# Replacements in a minibinder against a pyrroline-5-carboxylate reductase domain protein

The target was pyrroline-5-carboxylate reductase catalytic N-terminal domain-containing protein.

Target sequence: MKMGILGAGFIGRAMATLAKQSGYDVMISNSRGPQTLMSTAAAIGCHVGTAREAAVFGDVVVVAVPFHSYPALPVAELEGKIVIDTCNYYPERDGHIDALDQYATTTSELIARHLHGARLVKAFNAILAKDLETDGTPPGTPHRRALPMAGDDLAAKQAVAGVLDQFGFDAVDAGPLSASWRFERAKPVYCVRLDREGLLEKLAEAKRDVEVPHGSWRR

Starting minibinder: SKLYKKLQKMYNLAVDMYHIVDQYGIEDDDDDDDDQDKINKEILKILDIIIEILDILLKIVEKIEKNQ

In silico complex, binder last:
């Protein structure tokens, strides 16, 4: 199984590391070019490429760029691909987008509209990169950390649930992509360590137009 | 109160900045990658301290306002 990683910040590197440890063949990319990633890729033990090359390479492709960068993602190369959207919207970083600020759409729906041929699944957005690298446990571990996912393609969600399990997490299907707001930034589940039962409870508590205190997940 | 709301806003901004740096650093993987990673990790430590202080201040203000 091949995984393409678009974005080499800490979250993209965490995903690449876990994929290599899980037996994936991995290609990582960033916006500046593969020559900037040689040391990083050597440390992980993966390939480097451009974003287009990583998109072609992957059977599953991870989008790990800042949200405001999504318009630059390769569209044609991602058609038909299972795409994991790890993005979060931060108005102070990304600029204010009225439709998001007014809760009229979701971050993943905007990305999906741009990547109109991709089989997009929102996943891995609701975990700190540092915790992604350390919190995974074997299947059957009591109170195994669960992470939410959402998407409109059932087979793509089944594949992403497999990725979550390989990385050490239980998967909770939160529904269609239009329901992905339930685990966006400032929602009850966001970055909170919860098992499957706790995650289901916190997903149900979410209200579309209500933000929880942004630090509610701190320990 | 106006103080509580200001402290809550500062807390939210600091936490959001923590999430951004945790995921991407202050900037994309740029120049001297080992040096930039070290700087970003120090920024996270500073943000942890700032957020902790703001959390304490919010709790103090909340208790004062409940005793009025």
């Amino acid at each position: 199984m091949k995984m393409g990683i678009l974005g080499a910040g800490f979250i993209g590197r965490a995903m690449a590391t876990l994929a290599k440890q899980s037996g994936y063949d991995v290609m990582i990319s960033n916006s500046r070019g593969p020559q900037t990633l040689m040391s990083t890729a050597a440390a992980i033990g993966c390939h480097v490429g451009t974003a287009r090359e990583a998109a072609v390479f992957g059977d599953v492709v991870v989008v790990a760029v800042p949200f405001h960068s999504y318009p630059a993602l390769p569209v044609a190369e991602l058609e038909g691909k299972i795409v994991i959207d790890t993005c979060n919207y931060y108005p102070e970083r990304d600029g204010h987008i009225d439709a998001l600020d007014q809760y009229a759409t979701t971050t993943s729906e905007l990305i999906a509209r741009h990547l109109h041929g991709a089989r997009l699944v929102k996943a891995f957005n609701a975990i700190l990169a540092k915790d992604l690298e350390t919190d995974g446990t074997p299947p059957g571990t009591p109170h195994r950390r669960a992470l939410p996912m959402a998407g409109d393609d059932l087979a793509a969600k089944q594949a992403v649930a497999g990725v979550l399990d390989q990385f050490g997490f239980d998967a909770v299907d939160a529904g269609p992509l239009s329901a992905s707001w339930r685990f966006e930034r400032a929602k009850p589940v966001y970055c909170v360590r919860l098992d499957r039962e706790g995650l289901l409870e916190k997903l149900a508590e979410a209200k579309r137009d209500v933000e929880v205190p942004h630090g509610s997940w701190r320990r | 109160s106006k103080l509580y709301k200001k402290l809550q806003k500062m807390y939210n901004l600091a936490v959001d900045m923590y999430h951004i740096v945790d995921q991407y650093g202050i900037e994309d993987d740029d120049d001297d990658d080992d040096d930039q990673d070290k700087i970003n990790k120090e920024i996270l430590k500073i943000l942890d301290i700032i957020i902790e202080i703001l959390d304490i201040l919010l709790k103090i203000v909340e208790k004062i306002e409940k005793n009025q």

All structures and outcomes described here came from computation, not laboratory measurement.

## 1. Tyr11→Asn and Tyr24→Asp

Tyr11→Asn and Tyr24→Asp, both in the binder's first helix, raised predicted affinity, and this candidate became the working design. Tyr11 had rested on target Gly215, whereas Asn11 found no lasting partner. Tyr24 had lain against target Ile11, Val65 and Pro66; Asp24 stayed against Pro66 and formed a salt bridge with target Arg93. That charge pairing plausibly helped, but the binder also shifted, and neither replacement was tested alone.

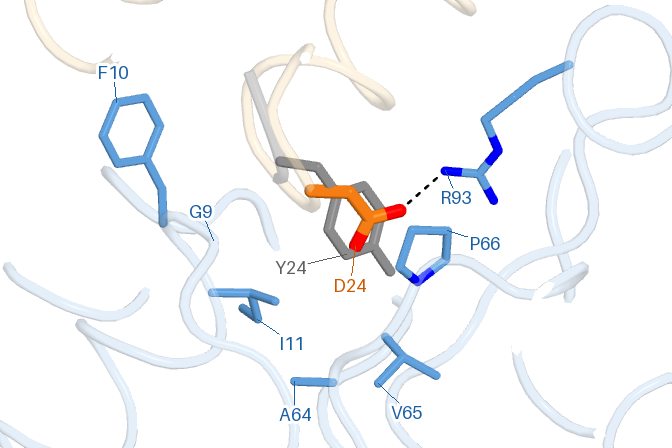
Tyr24→Asp near target Ile11, Val65, Pro66 and Arg93, with the old side chain gray, the new one orange and target residues blue. Each close-up shows one of several predicted models, with close polar atoms joined by dashes; only those that persist from model to model count as bonds in the text.

## 2. Asp24→Tyr and Asp33→Glu

The modelled interface deteriorated with Asp24→Tyr and, in the second helix, Asp33→Glu, so neither was kept. Tyr24 touched target Val65, Pro66 and Arg93 but offered the arginine no opposite charge. Position 33 exchanged a salt bridge with target Arg32 for a hydrogen bond to Thr40. Either lost charge pair could have contributed.

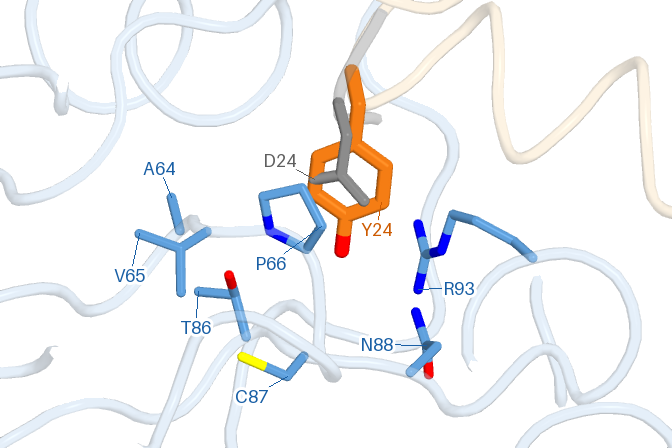
Asp24→Tyr beside target Val65, Pro66 and Arg93.

## 3. Gln23→Phe and Leu44→Tyr

With Gln23→Phe in the first helix and Leu44→Tyr in the second, predicted affinity fell sharply, and the candidate was dropped. It could not be placed reliably on the target. Gln23 had hydrogen-bonded to target Thr86, Asn88 and Tyr90, which a phenyl ring cannot do, while Leu44 had leaned on target Phe10. Losing those polar contacts was a plausible cause, though Tyr44 may have shared the blame.

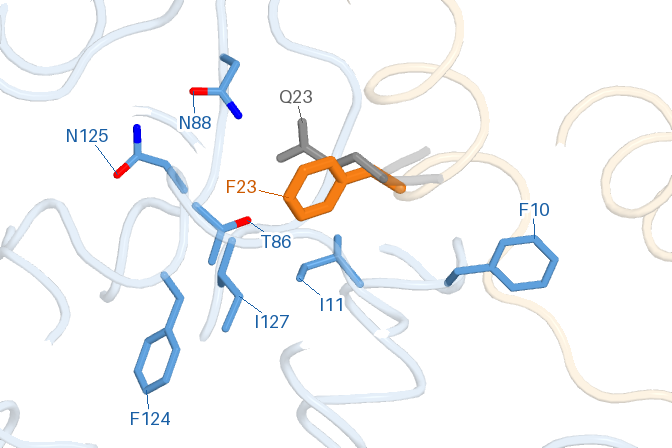
Gln23→Phe laid onto the earlier pose, near target Phe10, Ile11, Thr86 and Asn88.

## 4. Asn40→Ser and Glu52→Lys

The second-helix replacements Asn40→Ser and Glu52→Lys improved the modelled interface, and both entered the working design. Ser40 sat against target Phe10, as Asn40 had. Glu52 had only grazed target Arg218, and Lys52 made no persistent contact. These local differences explained little. Elsewhere, binder Asn12 and Gln23 gained hydrogen bonds to target His214 and Tyr190, respectively, although other contacts disappeared.

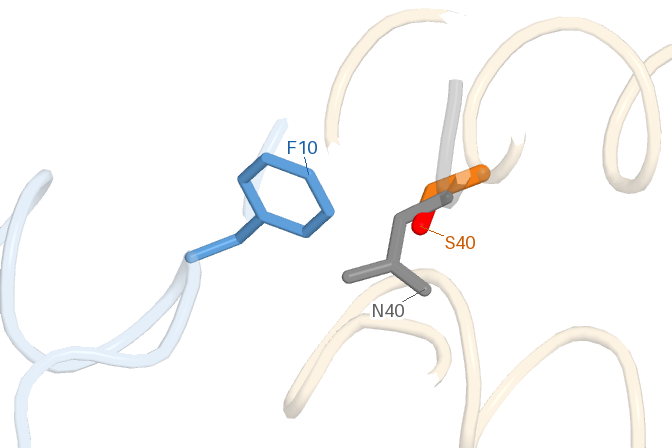
Asn40→Ser next to target Phe10.

## 5. Gln23→His

Predicted affinity held about level with Gln23→His, which was not adopted. The binder shifted, yet position 23 retained its main-chain hydrogen bonds with target Phe10 and Ile11. Histidine gave up bonds to target Tyr90 and Tyr190, but bonded to the Ile127 backbone and touched Leu128. The new contacts apparently compensated for the old.

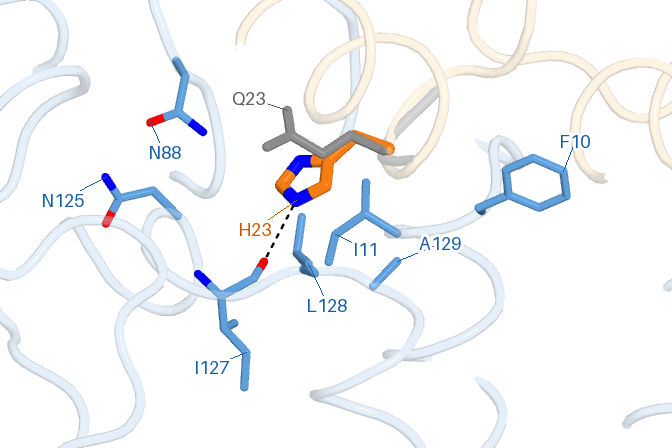
Gln23→His among target Phe10, Ile11, Ile127 and Leu128.

## 6. Lys59→Glu

Lys59→Glu, late in the second helix, made no appreciable difference to predicted affinity, and the working design stood. Lys59 had been close to target Arg219, another positive charge. Glutamate removed that potential repulsion without forming a stable contact, suggesting that this position mattered little.

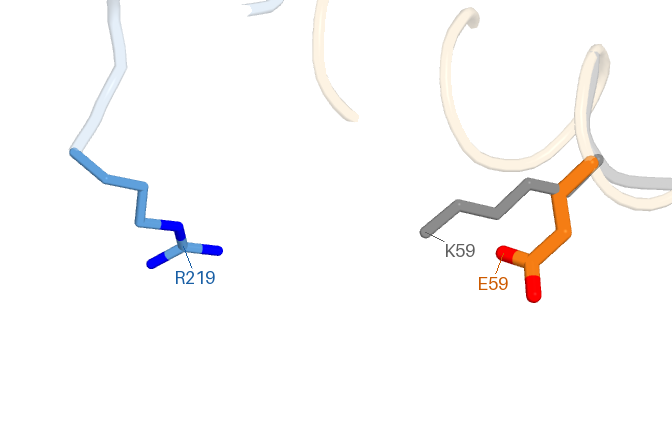
Lys59→Glu near target Arg219.

## 7. Asp22→Ile and Gln23→Ile

The first-helix pair Asp22→Ile and Gln23→Ile made the modelled interface deteriorate severely and was discarded. No dependable binding arrangement emerged. Asp22 had hydrogen-bonded to the backbone of target Ala129, and Gln23 to target Tyr90 and Tyr190. Isoleucine's branched, nonpolar side chain could replace none of those bonds, a likely difficulty at either position.

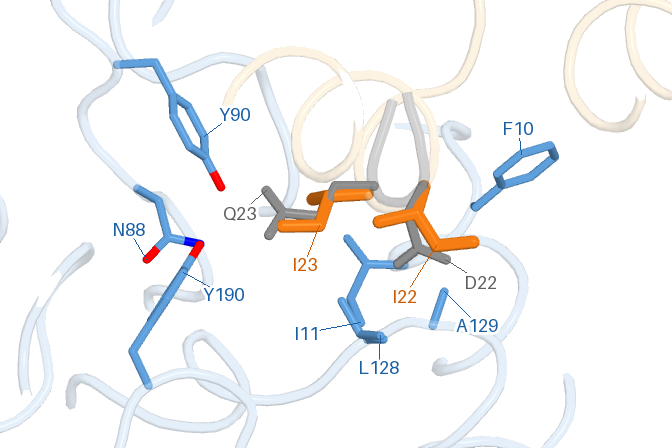
Asp22→Ile and Gln23→Ile near target Tyr90, Leu128, Ala129 and Tyr190.

## 8. Asp29→Gln and Asp31→Tyr

In the loop between the binder's helices, Asp29→Gln and Asp31→Tyr left predicted affinity essentially unchanged and were not retained. The aspartates had merely brushed target Arg32 and Thr36, and their successors had no consistent partners. Binder Glu27 gained a salt bridge with target Arg32, without evident net benefit.

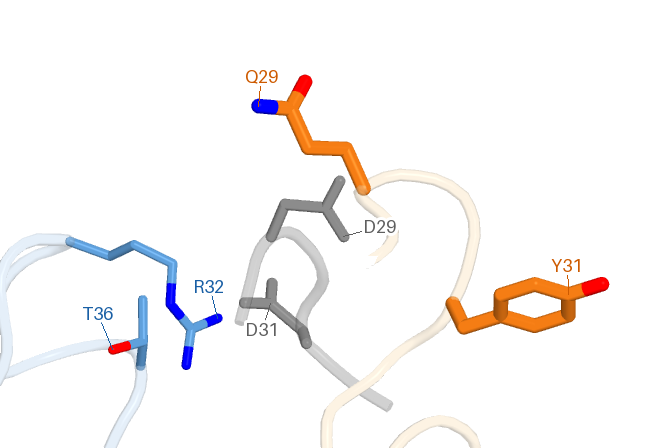
Asp29→Gln and Asp31→Tyr near target Arg32 and Thr36.

## 9. Asp31→Lys and Ile51→Thr

Combining Asp31→Lys in the loop with Ile51→Thr in the second helix gave similar predicted affinity, so the working design stayed. Lys31 did not engage the target, and the smaller Thr51 lost most of isoleucine's contact with target Arg218. Either that packing was dispensable, or a regained salt bridge between binder Asp33 and target Arg32 offset its loss.

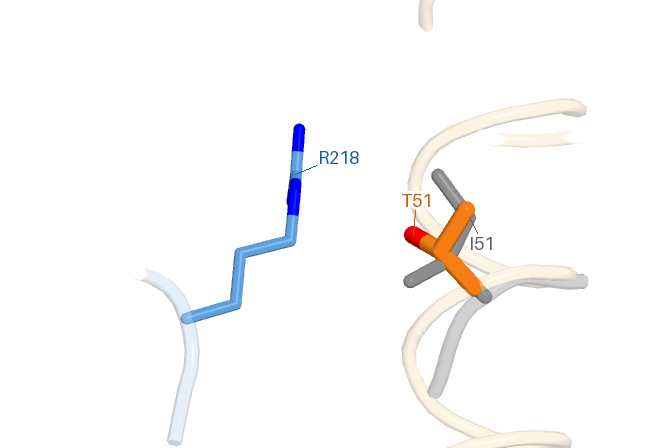
Ile51→Thr beside target Arg218.

## 10. Asp16→Tyr and Gln23→Phe

Asp16→Tyr and Gln23→Phe, both in the first helix, brought a steep fall in predicted affinity and were rejected. The binder's placement became uncertain. Asp16 had formed a salt bridge with target Arg185 and a hydrogen bond to His214, so a bulky neutral ring seemed a poor substitute. However, Phe23 had also appeared in candidate 3, and the cost of Tyr16 itself remained unknown.

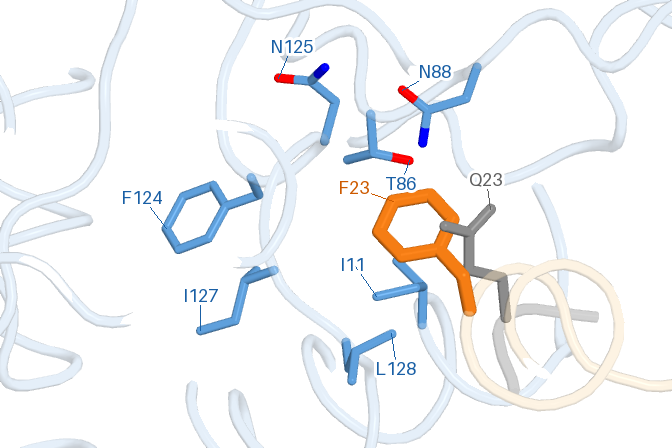
Gln23→Phe near target Ile11, Asn88, Ile127 and Leu128.

## 11. Asp22→Ile and Asp24→Ser

After Asp22→Ile and Asp24→Ser at the end of the first helix, the modelled interface deteriorated greatly, and neither went forward. No trustworthy pose was found. The replacements removed the aspartates that had bonded to the backbone of target Ala129 and paired with target Arg93. Both candidates containing Ile22 fared badly, which cast suspicion on it without isolating its effect.

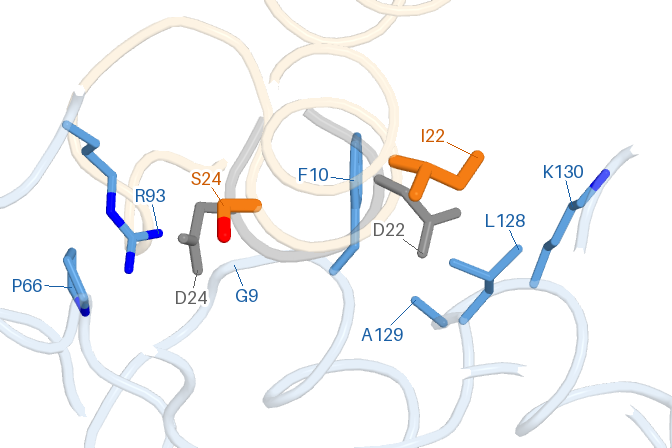
Asp22→Ile and Asp24→Ser near target Arg93, Leu128 and Ala129.

## 12. His19→Thr

Predicted affinity rose with His19→Thr alone, and this first-helix replacement joined the working design. Histidine had nestled among target Tyr90, Leu128, Tyr190 and Cys191. Threonine kept contact with Tyr90 and Leu128, reached target Trp217 and hydrogen-bonded to Tyr90. Its compact combination of hydroxyl and methyl groups seemed to suit this aromatic patch. It may also have let neighbours settle, since binder Tyr18 now touched target Trp217 and binder Gln23 bonded to the backbone of target Ile127.

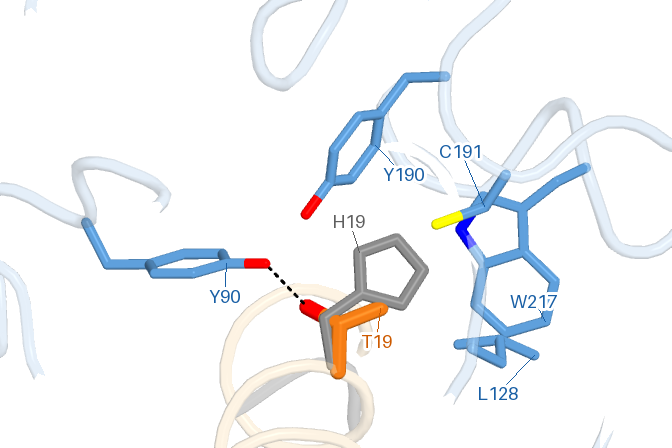
His19→Thr among target Tyr90, Leu128, Tyr190, Cys191 and Trp217.

## 13. Asp33→Glu

On its own, Asp33→Glu had no clear effect on predicted affinity and was set aside. Both acids hydrogen-bonded to target Thr40, so the extra length seemed immaterial. This pointed to Asp24→Tyr as the likelier problem in candidate 2, although the working design had changed since then.

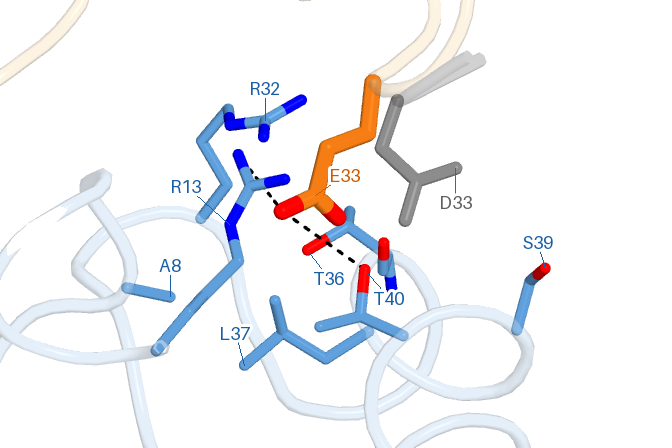
Asp33→Glu near target Arg32, Thr36 and Thr40.

## 14. Gln23→His

Gln23→His, now alongside Thr19, again left predicted affinity about where it was, and glutamine stayed. Histidine preserved the bonds to the target backbone at Phe10, Ile11 and Ile127, lost those to Asn88, Tyr90 and Tyr190, and added packing against Leu128. The position thus appeared to tolerate more than one hydrogen-bonding pattern.

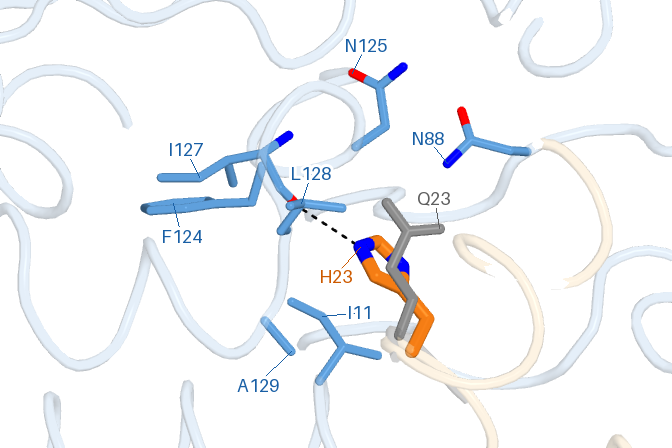
Gln23→His beside target Ile11, Asn88, Ile127 and Leu128.

## 15. Asn12→His and Ile51→Glu

Asn12→His in the first helix and Ile51→Glu in the second lowered predicted affinity and were not kept. His12 reproduced asparagine's contacts with target His214, and Glu51 added a salt bridge with target Arg218. However, hydrogen bonds from binder Asp16 to target His214 and from binder Thr19 to target Tyr90 vanished. These central losses may have outweighed the peripheral gains.

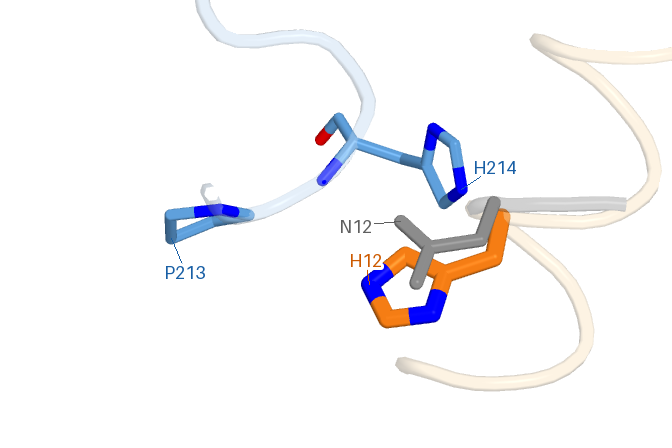
Asn12→His next to target Pro213 and His214.

## 16. Ile20→Gln and Gly25→Phe

With Ile20→Gln in the first helix and Gly25→Phe in the loop, the modelled interface deteriorated markedly, and the working design was retained. Ile20 had lain against target Tyr90 and Arg93, while glutamine touched only Tyr90. Phe25 pressed on target Ala8 and Gly9, where glycine had hardly reached Phe10. The binder shifted, and its Thr19 lost packing with target Tyr90 and Trp217. Reduced hydrophobic contact, added bulk or lost glycine flexibility could each have been responsible.

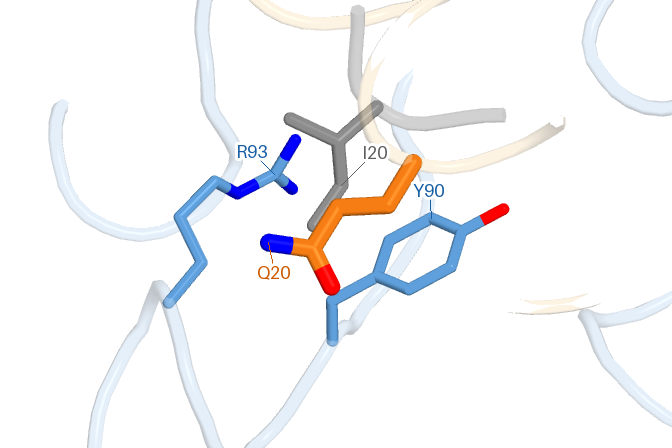
Ile20→Gln beside target Tyr90 and Arg93.

## The resulting design and the target's preferences

Candidate 12 was the best overall, with predicted affinity far above that of the start. It carried Tyr11→Asn, His19→Thr, Tyr24→Asp, Asn40→Ser and Glu52→Lys.

Final sequence: SKLYKKLQKMNNLAVDMYTIVDQDGIEDDDDDDDDQDKISKEILKILDIIIKILDILLKIVEKIEKNQ

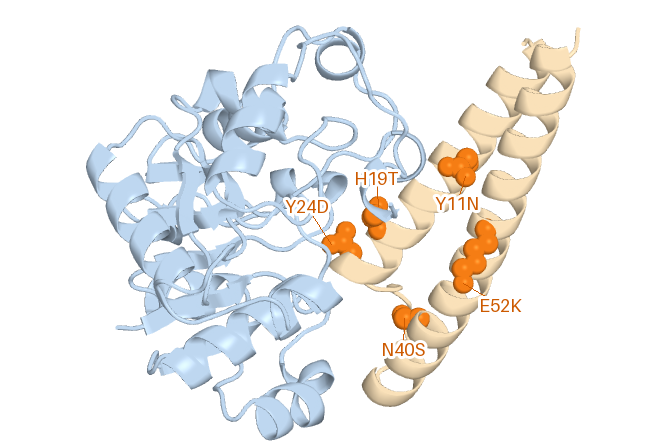
The whole final complex, with the target pale blue, the binder pale orange and side chains that differ from the start as orange spheres.

The predictions favored an interface carried by the binder's first helix. The clearest preference was for a small, hydroxyl-bearing threonine at position 19, facing target Tyr90. Position 23 suited a hydrogen-bonding side chain, either glutamine or histidine. The favored designs also had aspartates at 16, 22 and 24, facing target Arg185, the Ala129 backbone and Arg93, respectively, with hydrophobic Ile20 and flexible Gly25, though that evidence came from paired replacements. Binder positions 29, 31, 33 and 59 tolerated the changes tried.

The predictions argued against combinations that put nonpolar or bulky aromatic side chains at 16 or 22–24, enlarged Gly25 while making position 20 polar, or gained peripheral salt bridges while losing central hydrogen bonds.